# Editing a nanobody against a DUF218 domain-containing protein

The starting design is a 113-residue nanobody that sits against a mostly helical surface of its target, a DUF218 domain-containing protein from Candidatus Niyogibacteria. All structures and binding outcomes here are predictions drawn from modelled interfaces, not measurements.

Target sequence, possibly a single domain: MKSSEAVAVLGGSLVKKDGKWRTTNFDEGDNFGVQGDRIRVIAASLLYKKKKTKIIALGGRGQLENIPDSPPVSEIIKDELVELGVNTEDVFCEKKSGNTFRQLVELGKIVNKEKLKKVVLITNEWHFPRVRAMLEYNPVLTKQFFGCKILFTNAESILLKYDSEKWRKVIEVAHESDAMKKRIARESAGVKQIKEGTYNYGN

Starting nanobody: DVQLQASGGGSVQAGGSLRLSCVASQNIDIFYLMGWYRQVPGSQRERVALITRTLTIYAGSVEGRFTISRDNAKNSIYLQMNNLKPEDSAVYYCRALSLKDYWGQGTQVTVSS

Structure prediction before any mutation:
């Protein structure tokens, strides 16, 4: 793939069910609320079917690094994309990052190394306020992406556009849930901290 | 505390239009979700249209006929209802979600054949 454009999928979390690791559904949240990063993968596959592009799957082991058999999130994202019909050679896995900020730093390195001019960035709607705040207020990230247009693309919009009959109710139920309320509260606190300069970006 | 005031209901012939309004007593940018729900006596309250900061989501039965919109300057959401059908007759409620779950009082919509 020799384009100046790529699709980037921010990694979330994993669950292990029946001996198999996979991305999470909305009802597979954690102590901080809703998850639902499976739809990021589905959205990327739907865009790929419309126009084949290079896909950058982002995320290492993160919180799971102390669990012996846990894989990098990006490898599971790639596996799921391939199951959905994406050619394996079109997916690059970034495996070093342990959190959202580090995923964006690693994406910025790829953007600059590959001279990308445009990135379609996919994550959940609930996640984007904090992602946007990082890109706007963190000097490392603003510098890394200066010459690259980021198209913020929430996965829910893609699913509602191309597969609404299947996904409308799932998205509605998720957005009305107490788990979403809890997640939004946590994400909003993070956005406030980023804007005030008190956010702990981690290592 | 936030108060939601719903208005704009009424009686109309099938094929007609109505516009519902819901005005919040405070700035609505604190809500991650607002929406319209409706209820017919003896039935569960059902979703009609939802709006987030980035999404609009419609029930299948109203898609293409109803439009939800948001005006932050007026602390309001609206529901434009076109090509109304008798089965759209219900009490319509607005809702807003943040850390708390707020509901407005209903406004009656009656569509006659």
């Amino acid at each position: 793939m020799k384009s100046s454009e790529a699709v980037a999928v921010l990694g979330g979390s994993l669950v292990k069910k029946d001996g198999k690791w996979r991305t999470t559904n909305f009802d597979e949240g954690d102590n901080f609320g809703v998850q639902g990063d499976r739809i990021r993968v589905i959205a990327a596959s739907l865009l790929y079917k419309k126009k084949k592009t290079k896909i950058i799957a982002l995320g290492g082991r993160g919180q799971l690094e102390n669990i012996p058999d846990s894989p990098p999130v990006s490898e599971i994202i790639k596996d799921e994309l391939v199951e959905l019909g994406v050619n394996t050679e079109d997916v690059f896995c970034e495996k070093k990052s342990g959190n959202t900020f580090r995923q964006l730093v690693e994406l910025g390195k790829i953007v600059n190394k590959e001279k990308l001019k445009k990135v379609v960035l996919i994550t959940n709607e609930w996640h984007f306020p904090r992602v946007r705040a990082m890109l706007e207020y963190n000097p490392v990230l603003t510098k890394q992406f200066f010459g690259c247009k980021i198209l913020f693309t929430n996965a829910e919009s893609i699913l509602l556009k191309y597969d609404s009959e299947k996904w409308r109710k799932v998205i509605e139920v998720a957005h009305e849930s107490d788990a979403m309320k809890k997640r939004i509260a946590r994400e909003s606190a993070g956005v406030k901290q980023i804007k005030e300069g008190t956010y702990n970006y981690g290592n | 505390d936030v108060q939601l005031q719903a208005s704009g209901g009424g009686s109309v012939q099938a094929g007609g239009s109505l516009r519902l309004s819901c005005v919040a007593s405070q700035n609505i940018d604190i809500f991650y979700l607002m929406g319209w729900y409706r209820q017919v006596p003896g039935s569960q309250r059902e979703r009609v249209a939802l709006i987030t900061r980035t999404l609009t989501i419609y029930a299948g039965s109203v898609e293409g006929r109803f439009t939800i919109s948001r005006d932050n300057a007026k602390n309001s959401i609206y529901l434009q209802m076109n090509n109304l059908k008798p089965e759209d007759s219900a009490v319509y409620y607005c809702r807003a979600l943040s850390l708390k779950d707020y509901w407005g009082q209903g406004t009656q919509v009656t569509v006659s054949s």

Numbering runs sequentially along each chain, without an antibody scheme. The nanobody's CDR2 gathers around target E125, to which T52 and T54 hydrogen-bond, while L55 and I57 cover the adjoining surface. In CDR1, Y32 rests on target M180, K181 and I184, and L33 on target H175. Framework R47 forms salt bridges with target E172 and E176, and the latter also engages the nanobody's Y37 and R95.

## 1. T54Y

In CDR2, T54 hydrogen-bonds to target E125 and N154, and also holds E125 through its backbone. Tyrosine is predicted to be tolerated, with no clear gain, so the starting design stays.

Y54 keeps the backbone bond and trades the side-chain bonds for packing on target F128 and P129. Nanobody R53 also reaches P129, and Y32 gains a hydrogen bond to the backbone of target H175. The gains and losses probably cancel.

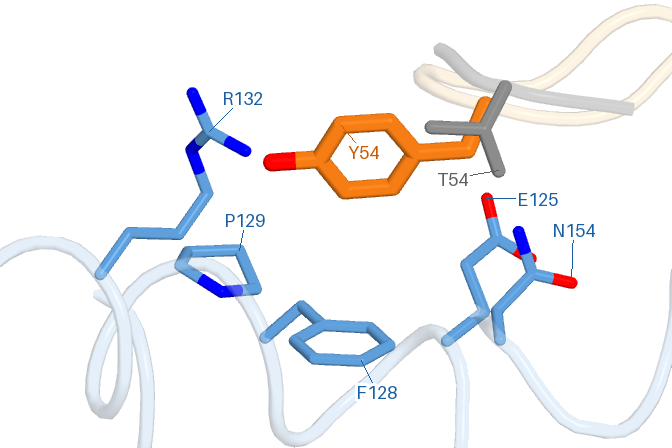
T54Y, with the old side chain in gray, the new one in orange, and target E125, F128, P129, R132 and N154 in blue. The close-ups each come from a single predicted structure, whose polar contacts are dashed; the text goes by what most predictions agree on, which may be fewer bonds.

## 2. L55Y

The neighboring L55 nestles against target E125, E156 and S157. With tyrosine here, predicted affinity falls sharply, and leucine is retained.

The mutant cannot be placed reliably on the target, so there are no new contacts to inspect. A plausible reading is that a site that fits leucine has no room for a longer, rigid ring.

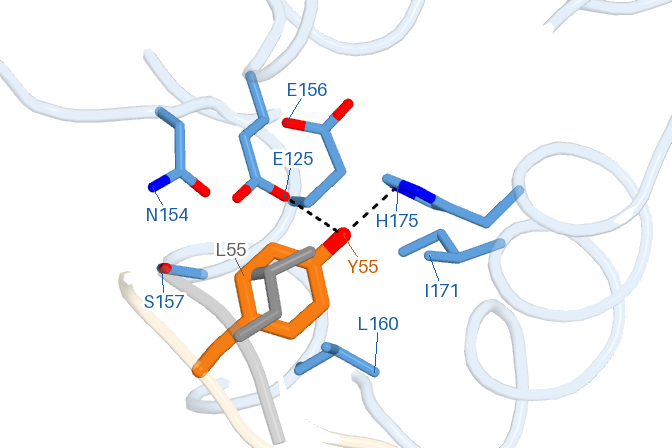
L55Y among target E125, N154, E156, S157, L160, I171 and H175.

## 3. Y32G

This edit removes the CDR1 ring that lies across target M180, K181 and I184. It is computed to be strongly unfavorable and is dropped.

No dependable binding mode emerges. Methionine, isoleucine and the aliphatic stem of lysine make a greasy patch that glycine would presumably leave bare, and glycine may loosen the loop too.

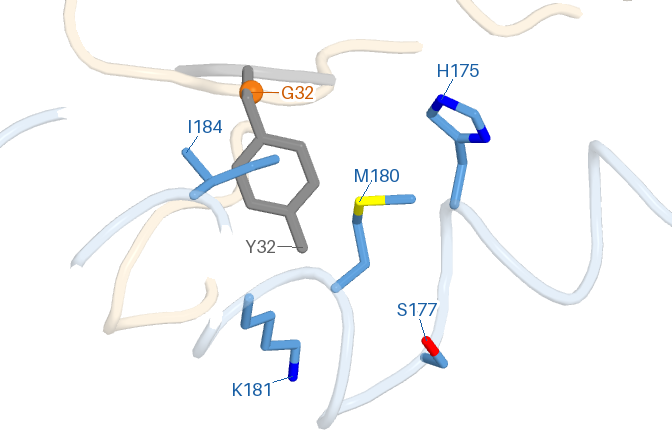
Y32G beside target H175, S177, M180, K181 and I184.

## 4. R53L

R53 in CDR2 only grazes target E125, despite their opposite charges. Replacing it with leucine is expected to help, and this mutant becomes the best design so far.

L53 packs against E125 and hydrogen-bonds to it through the backbone. Nanobody T52 now meets target H175, and nanobody L55 meets target L160. The compact side chain seems to let the loop settle closer, which may be worth more than a charge that forms no salt bridge.

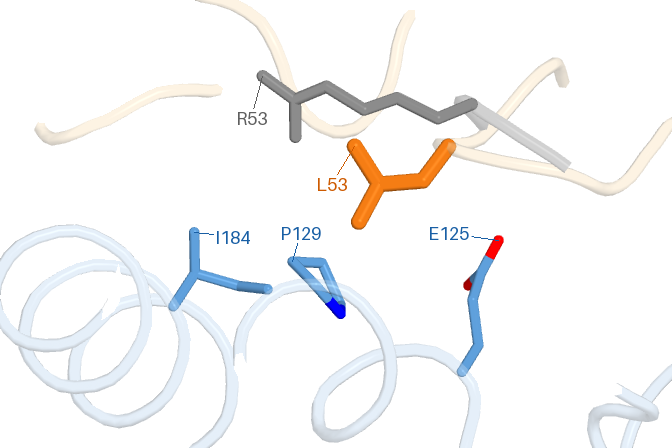
R53L with target E125, P129 and I184.

## 5. D29S/T54Y/Y58E/S98G

These edits span all the CDRs. Nanobody D29 has no lasting contact, T54 bonds to target E125 and N154, Y58 bonds through its backbone to target R168, and S98 brushes target K181. Predicted affinity rises, and all four edits are carried forward alongside R53L.

Y54 keeps its backbone bond and lies against target E125 and P129. E58 preserves the backbone bond to R168, while S29 stays out of contact and G98 remains marginal. An acid near R168 could be electrostatically useful, although no salt bridge from E58 appears. T54Y alone was neutral in the starting design, and no single edit can claim this gain.

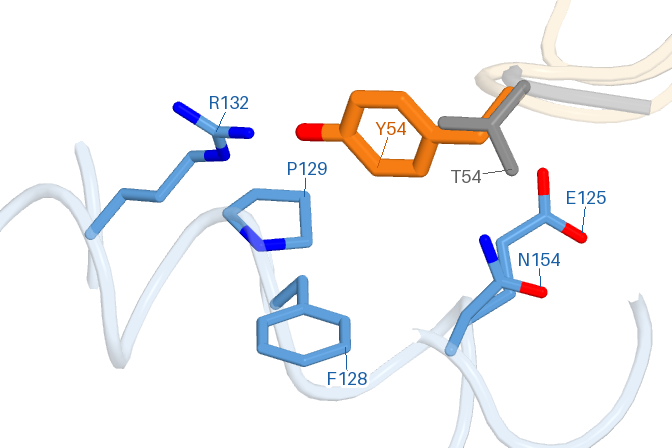
The T54Y edit of this mutant, with target E125, F128, P129, R132 and N154.

## 6. Y32R/L53Y

In the best design so far, Y32 covers target M180, K181 and I184, and L53 holds target E125 by packing and a backbone bond. Changing both is predicted to be severely damaging, and neither edit is kept.

The modelled complex is too uncertain to read. Losing the ring at 32 is a reasonable suspect given Y32G, especially with arginine arriving beside a target lysine, but the bulkier residue at 53 may contribute.

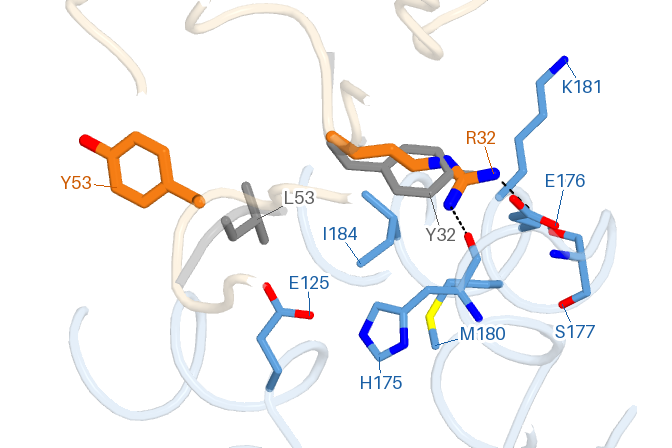
Y32R/L53Y with target E125, H175, E176, S177, M180, K181 and I184.

## 7. L33R/T52D/L55F/R95K

Nanobody L33 and T52 both touch target H175, and T52 hydrogen-bonds to target E125. L55 sits on target E125, E156 and S157, while R95 in CDR3 pairs with target E176. The combination is expected to hurt badly and is set aside.

Without a trustworthy placement, I can only argue from chemistry. Aspartate at 52 would face the like-charged E125, and phenylalanine at 55 recalls the earlier trouble with tyrosine. The edits at 33 and 95 could add to the loss.

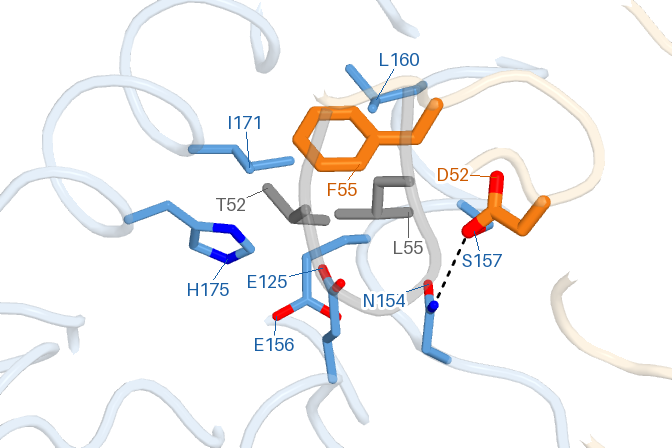
L55F and T52D amid target E125, N154, E156, S157, L160, I171 and H175.

## 8. L33Y/L99I

L33 leans on target H175, and the backbone of L99 in CDR3 hydrogen-bonds to target K181. Predicted affinity falls a long way for this mutant, so both leucines stay.

It finds no well-defined seat on the target. Crowding by tyrosine near H175 seems the likelier cause, since isoleucine could in principle keep a backbone bond, but the two effects are not separated.

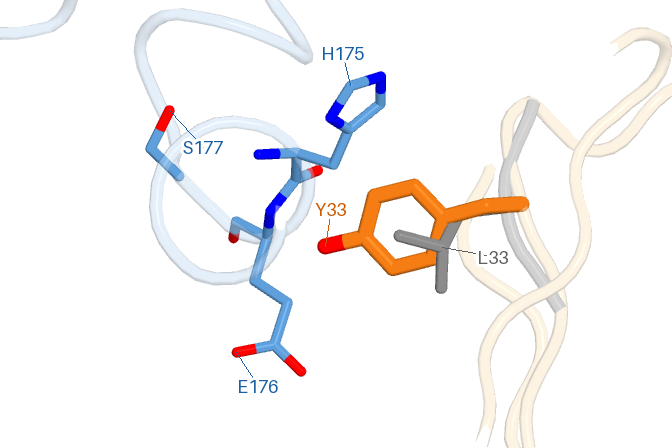
L33Y laid onto the earlier design's pose, near target H175, E176 and S177.

## 9. L33V

Here the leucine against target H175 is shortened, with nothing else changed. The edit is computed to be unfavorable and is not adopted.

V33 still touches H175, but nanobody L53 loses its packing on target E125. The shorter, beta-branched side chain may shift how the nanobody sits, with the cost appearing over in CDR2.

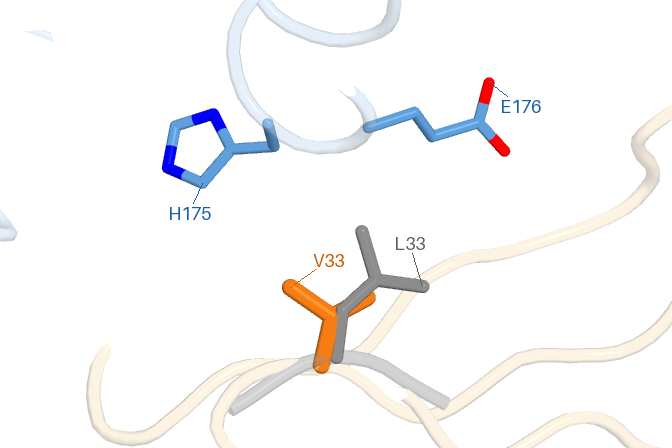
L33V next to target H175 and E176.

## 10. L99V

The same substitution now goes into CDR3, where L99 makes its backbone bond to target K181. Predicted affinity is essentially unchanged, and the best design so far keeps leucine.

V99 makes the same bond. Because the contact uses the main chain, it probably matters little which of these aliphatic side chains is attached.

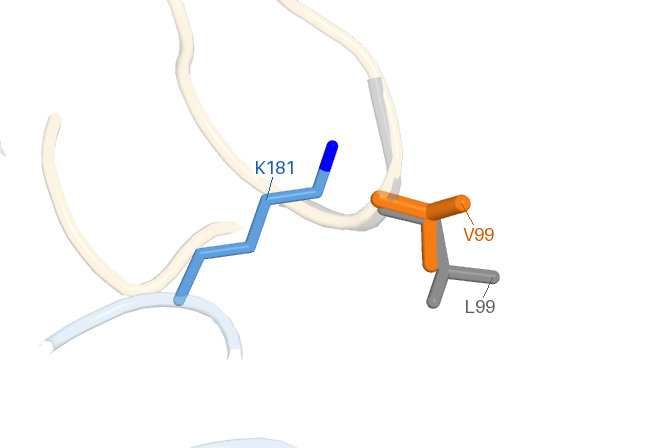
L99V beside target K181.

## 11. Y32K/Y54P/L55R/L97S

Y32 lies on the target patch around M180, Y54 on target E125 and P129, L55 on target E125, E156 and S157, and L97 on target E176. Replacing them together is predicted to be highly damaging, and the mutant is discarded.

Its orientation on the target is unresolved. The edits strip hydrophobic surface from every CDR, and proline could distort the backbone that bonds to E125. Any of these might be enough.

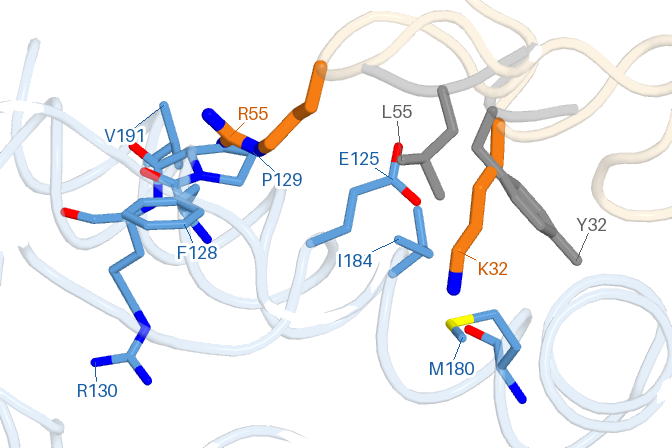
Y32K and L55R overlaid on the earlier design's pose, with target E125, F128, P129, R130, M180, I184 and V191.

## 12. Y32N/L33Y/E58W/A59D

In CDR1, Y32 and L33 together cover target H175, M180, K181 and I184. In CDR2, E58 has its backbone bond to target R168, and A59 skims target R168 and E172. This set is computed to be very unfavorable, leaving the best design so far unchanged.

No convincing complex is obtained. Both losing Y32 and introducing Y33 have accompanied large losses before, which points toward CDR1. An aspartate near E172 or a bulky tryptophan at 58 could also be responsible.

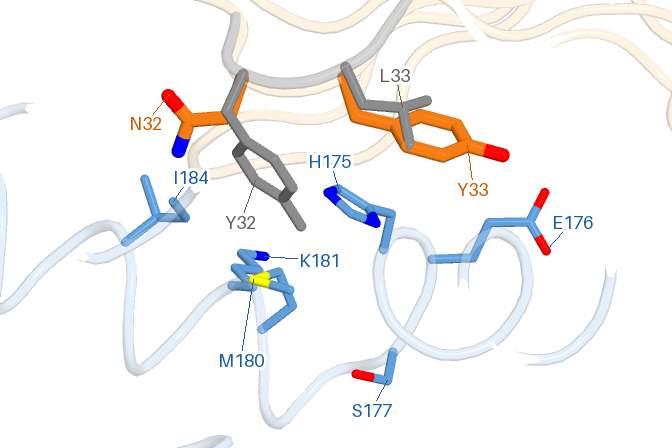
Y32N and L33Y placed on the earlier design's pose, with target H175, E176, S177, M180, K181 and I184.

## 13. L50W/L53S

Both leucines belong to CDR2, with L50 against target E172 and L53 against target E125. The paired edits are expected to hurt a great deal and go no further.

The resulting geometry is unreliable. Tryptophan may be too large for the space by E172, while serine would likely give up the packing that came with leucine at 53.

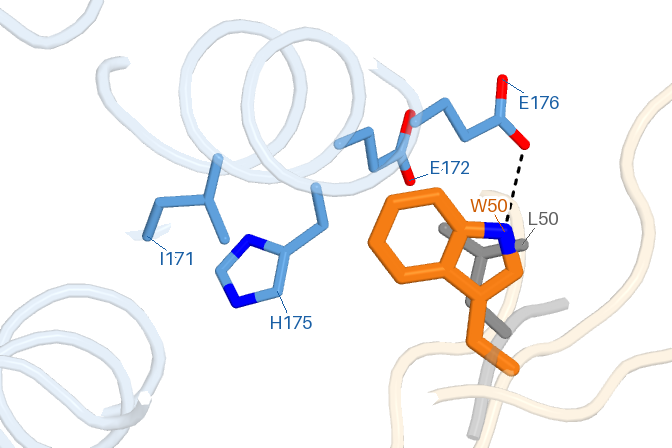
L50W with target I171, E172, H175 and E176.

## 14. I30D/M34L

Neither I30 nor M34 in CDR1 is in steady contact with the target. Editing them is predicted to be advantageous, and this mutant becomes the best design so far.

D30 and L34 make no persistent contact either, so the contacts do not explain the gain. An effect on the shape of the loop carrying Y32 and L33 is possible, but that is conjecture.

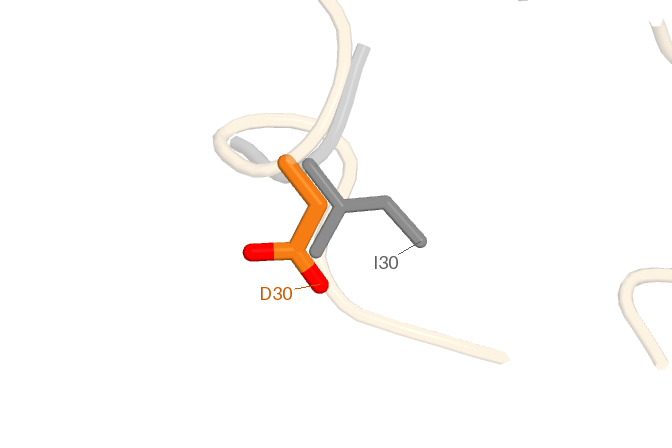
I30D, with no target residue near enough to be drawn.

## 15. R95Q/L99R

In CDR3, R95 forms a salt bridge with target E176, and L99 now only lightly touches target K181 and A185. Predicted affinity falls steeply, and both edits are rejected.

The mutant has no credible docked arrangement. Glutamine cannot replace the charge pairing with E176, and arginine at 99 would bring a positive charge near K181. Either or both could account for the loss.

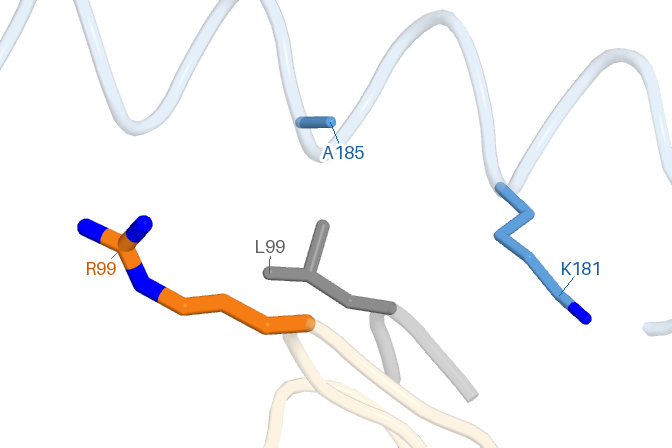
L99R near target K181 and A185.

## The best design and what the target wants

The best design overall is mutant 14, which carries D29S/I30D/M34L/R53L/T54Y/Y58E/S98G. Its predicted affinity is far above that of the starting design, and its interface is modelled with confidence.

Final sequence: DVQLQASGGGSVQAGGSLRLSCVASQNISDFYLLGWYRQVPGSQRERVALITLYLTIEAGSVEGRFTISRDNAKNSIYLQMNNLKPEDSAVYYCRALGLKDYWGQGTQVTVSS

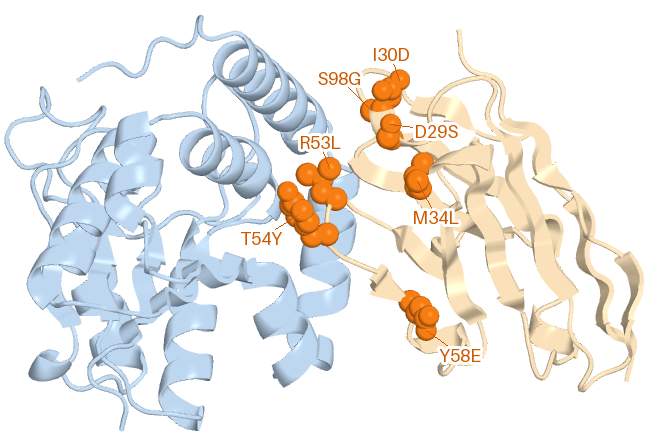
The whole final complex, with the target in pale blue, the nanobody in pale orange and the side chains that differ from the start as orange spheres.

The predictions favor a CDR2 that fits closely around target E125, with hydrogen bonds from the T52 side chain and the backbone at 53 and 54. Leucine in place of arginine at 53 is the only edit that improves the prediction on its own. Position 54 accepts threonine or tyrosine, the latter reaching target F128 and P129. Aliphatic L50, L55 and I57 cover the neighboring target surface, including E156, S157, L160 and E172.

In CDR1, the predictions favor tyrosine at 32 over target M180, K181 and I184, and leucine at 33 against target H175. The target's acidic E172 and E176 are met by nanobody R47, with R95 and the Y37 hydroxyl also engaging E176, though none of these three is tested alone.

The edits to avoid on direct evidence are glycine at 32, tyrosine at 55 and, less severely, valine at 33. Combined mutants also argue, less firmly, against polar replacements at 32, bulk at 33 or 50, an acid at 52, proline at 54 and losing arginine at 95. There appears to be more freedom at nanobody positions 29, 30, 34, 58 and 98, where the side chains make little or no contact with the target.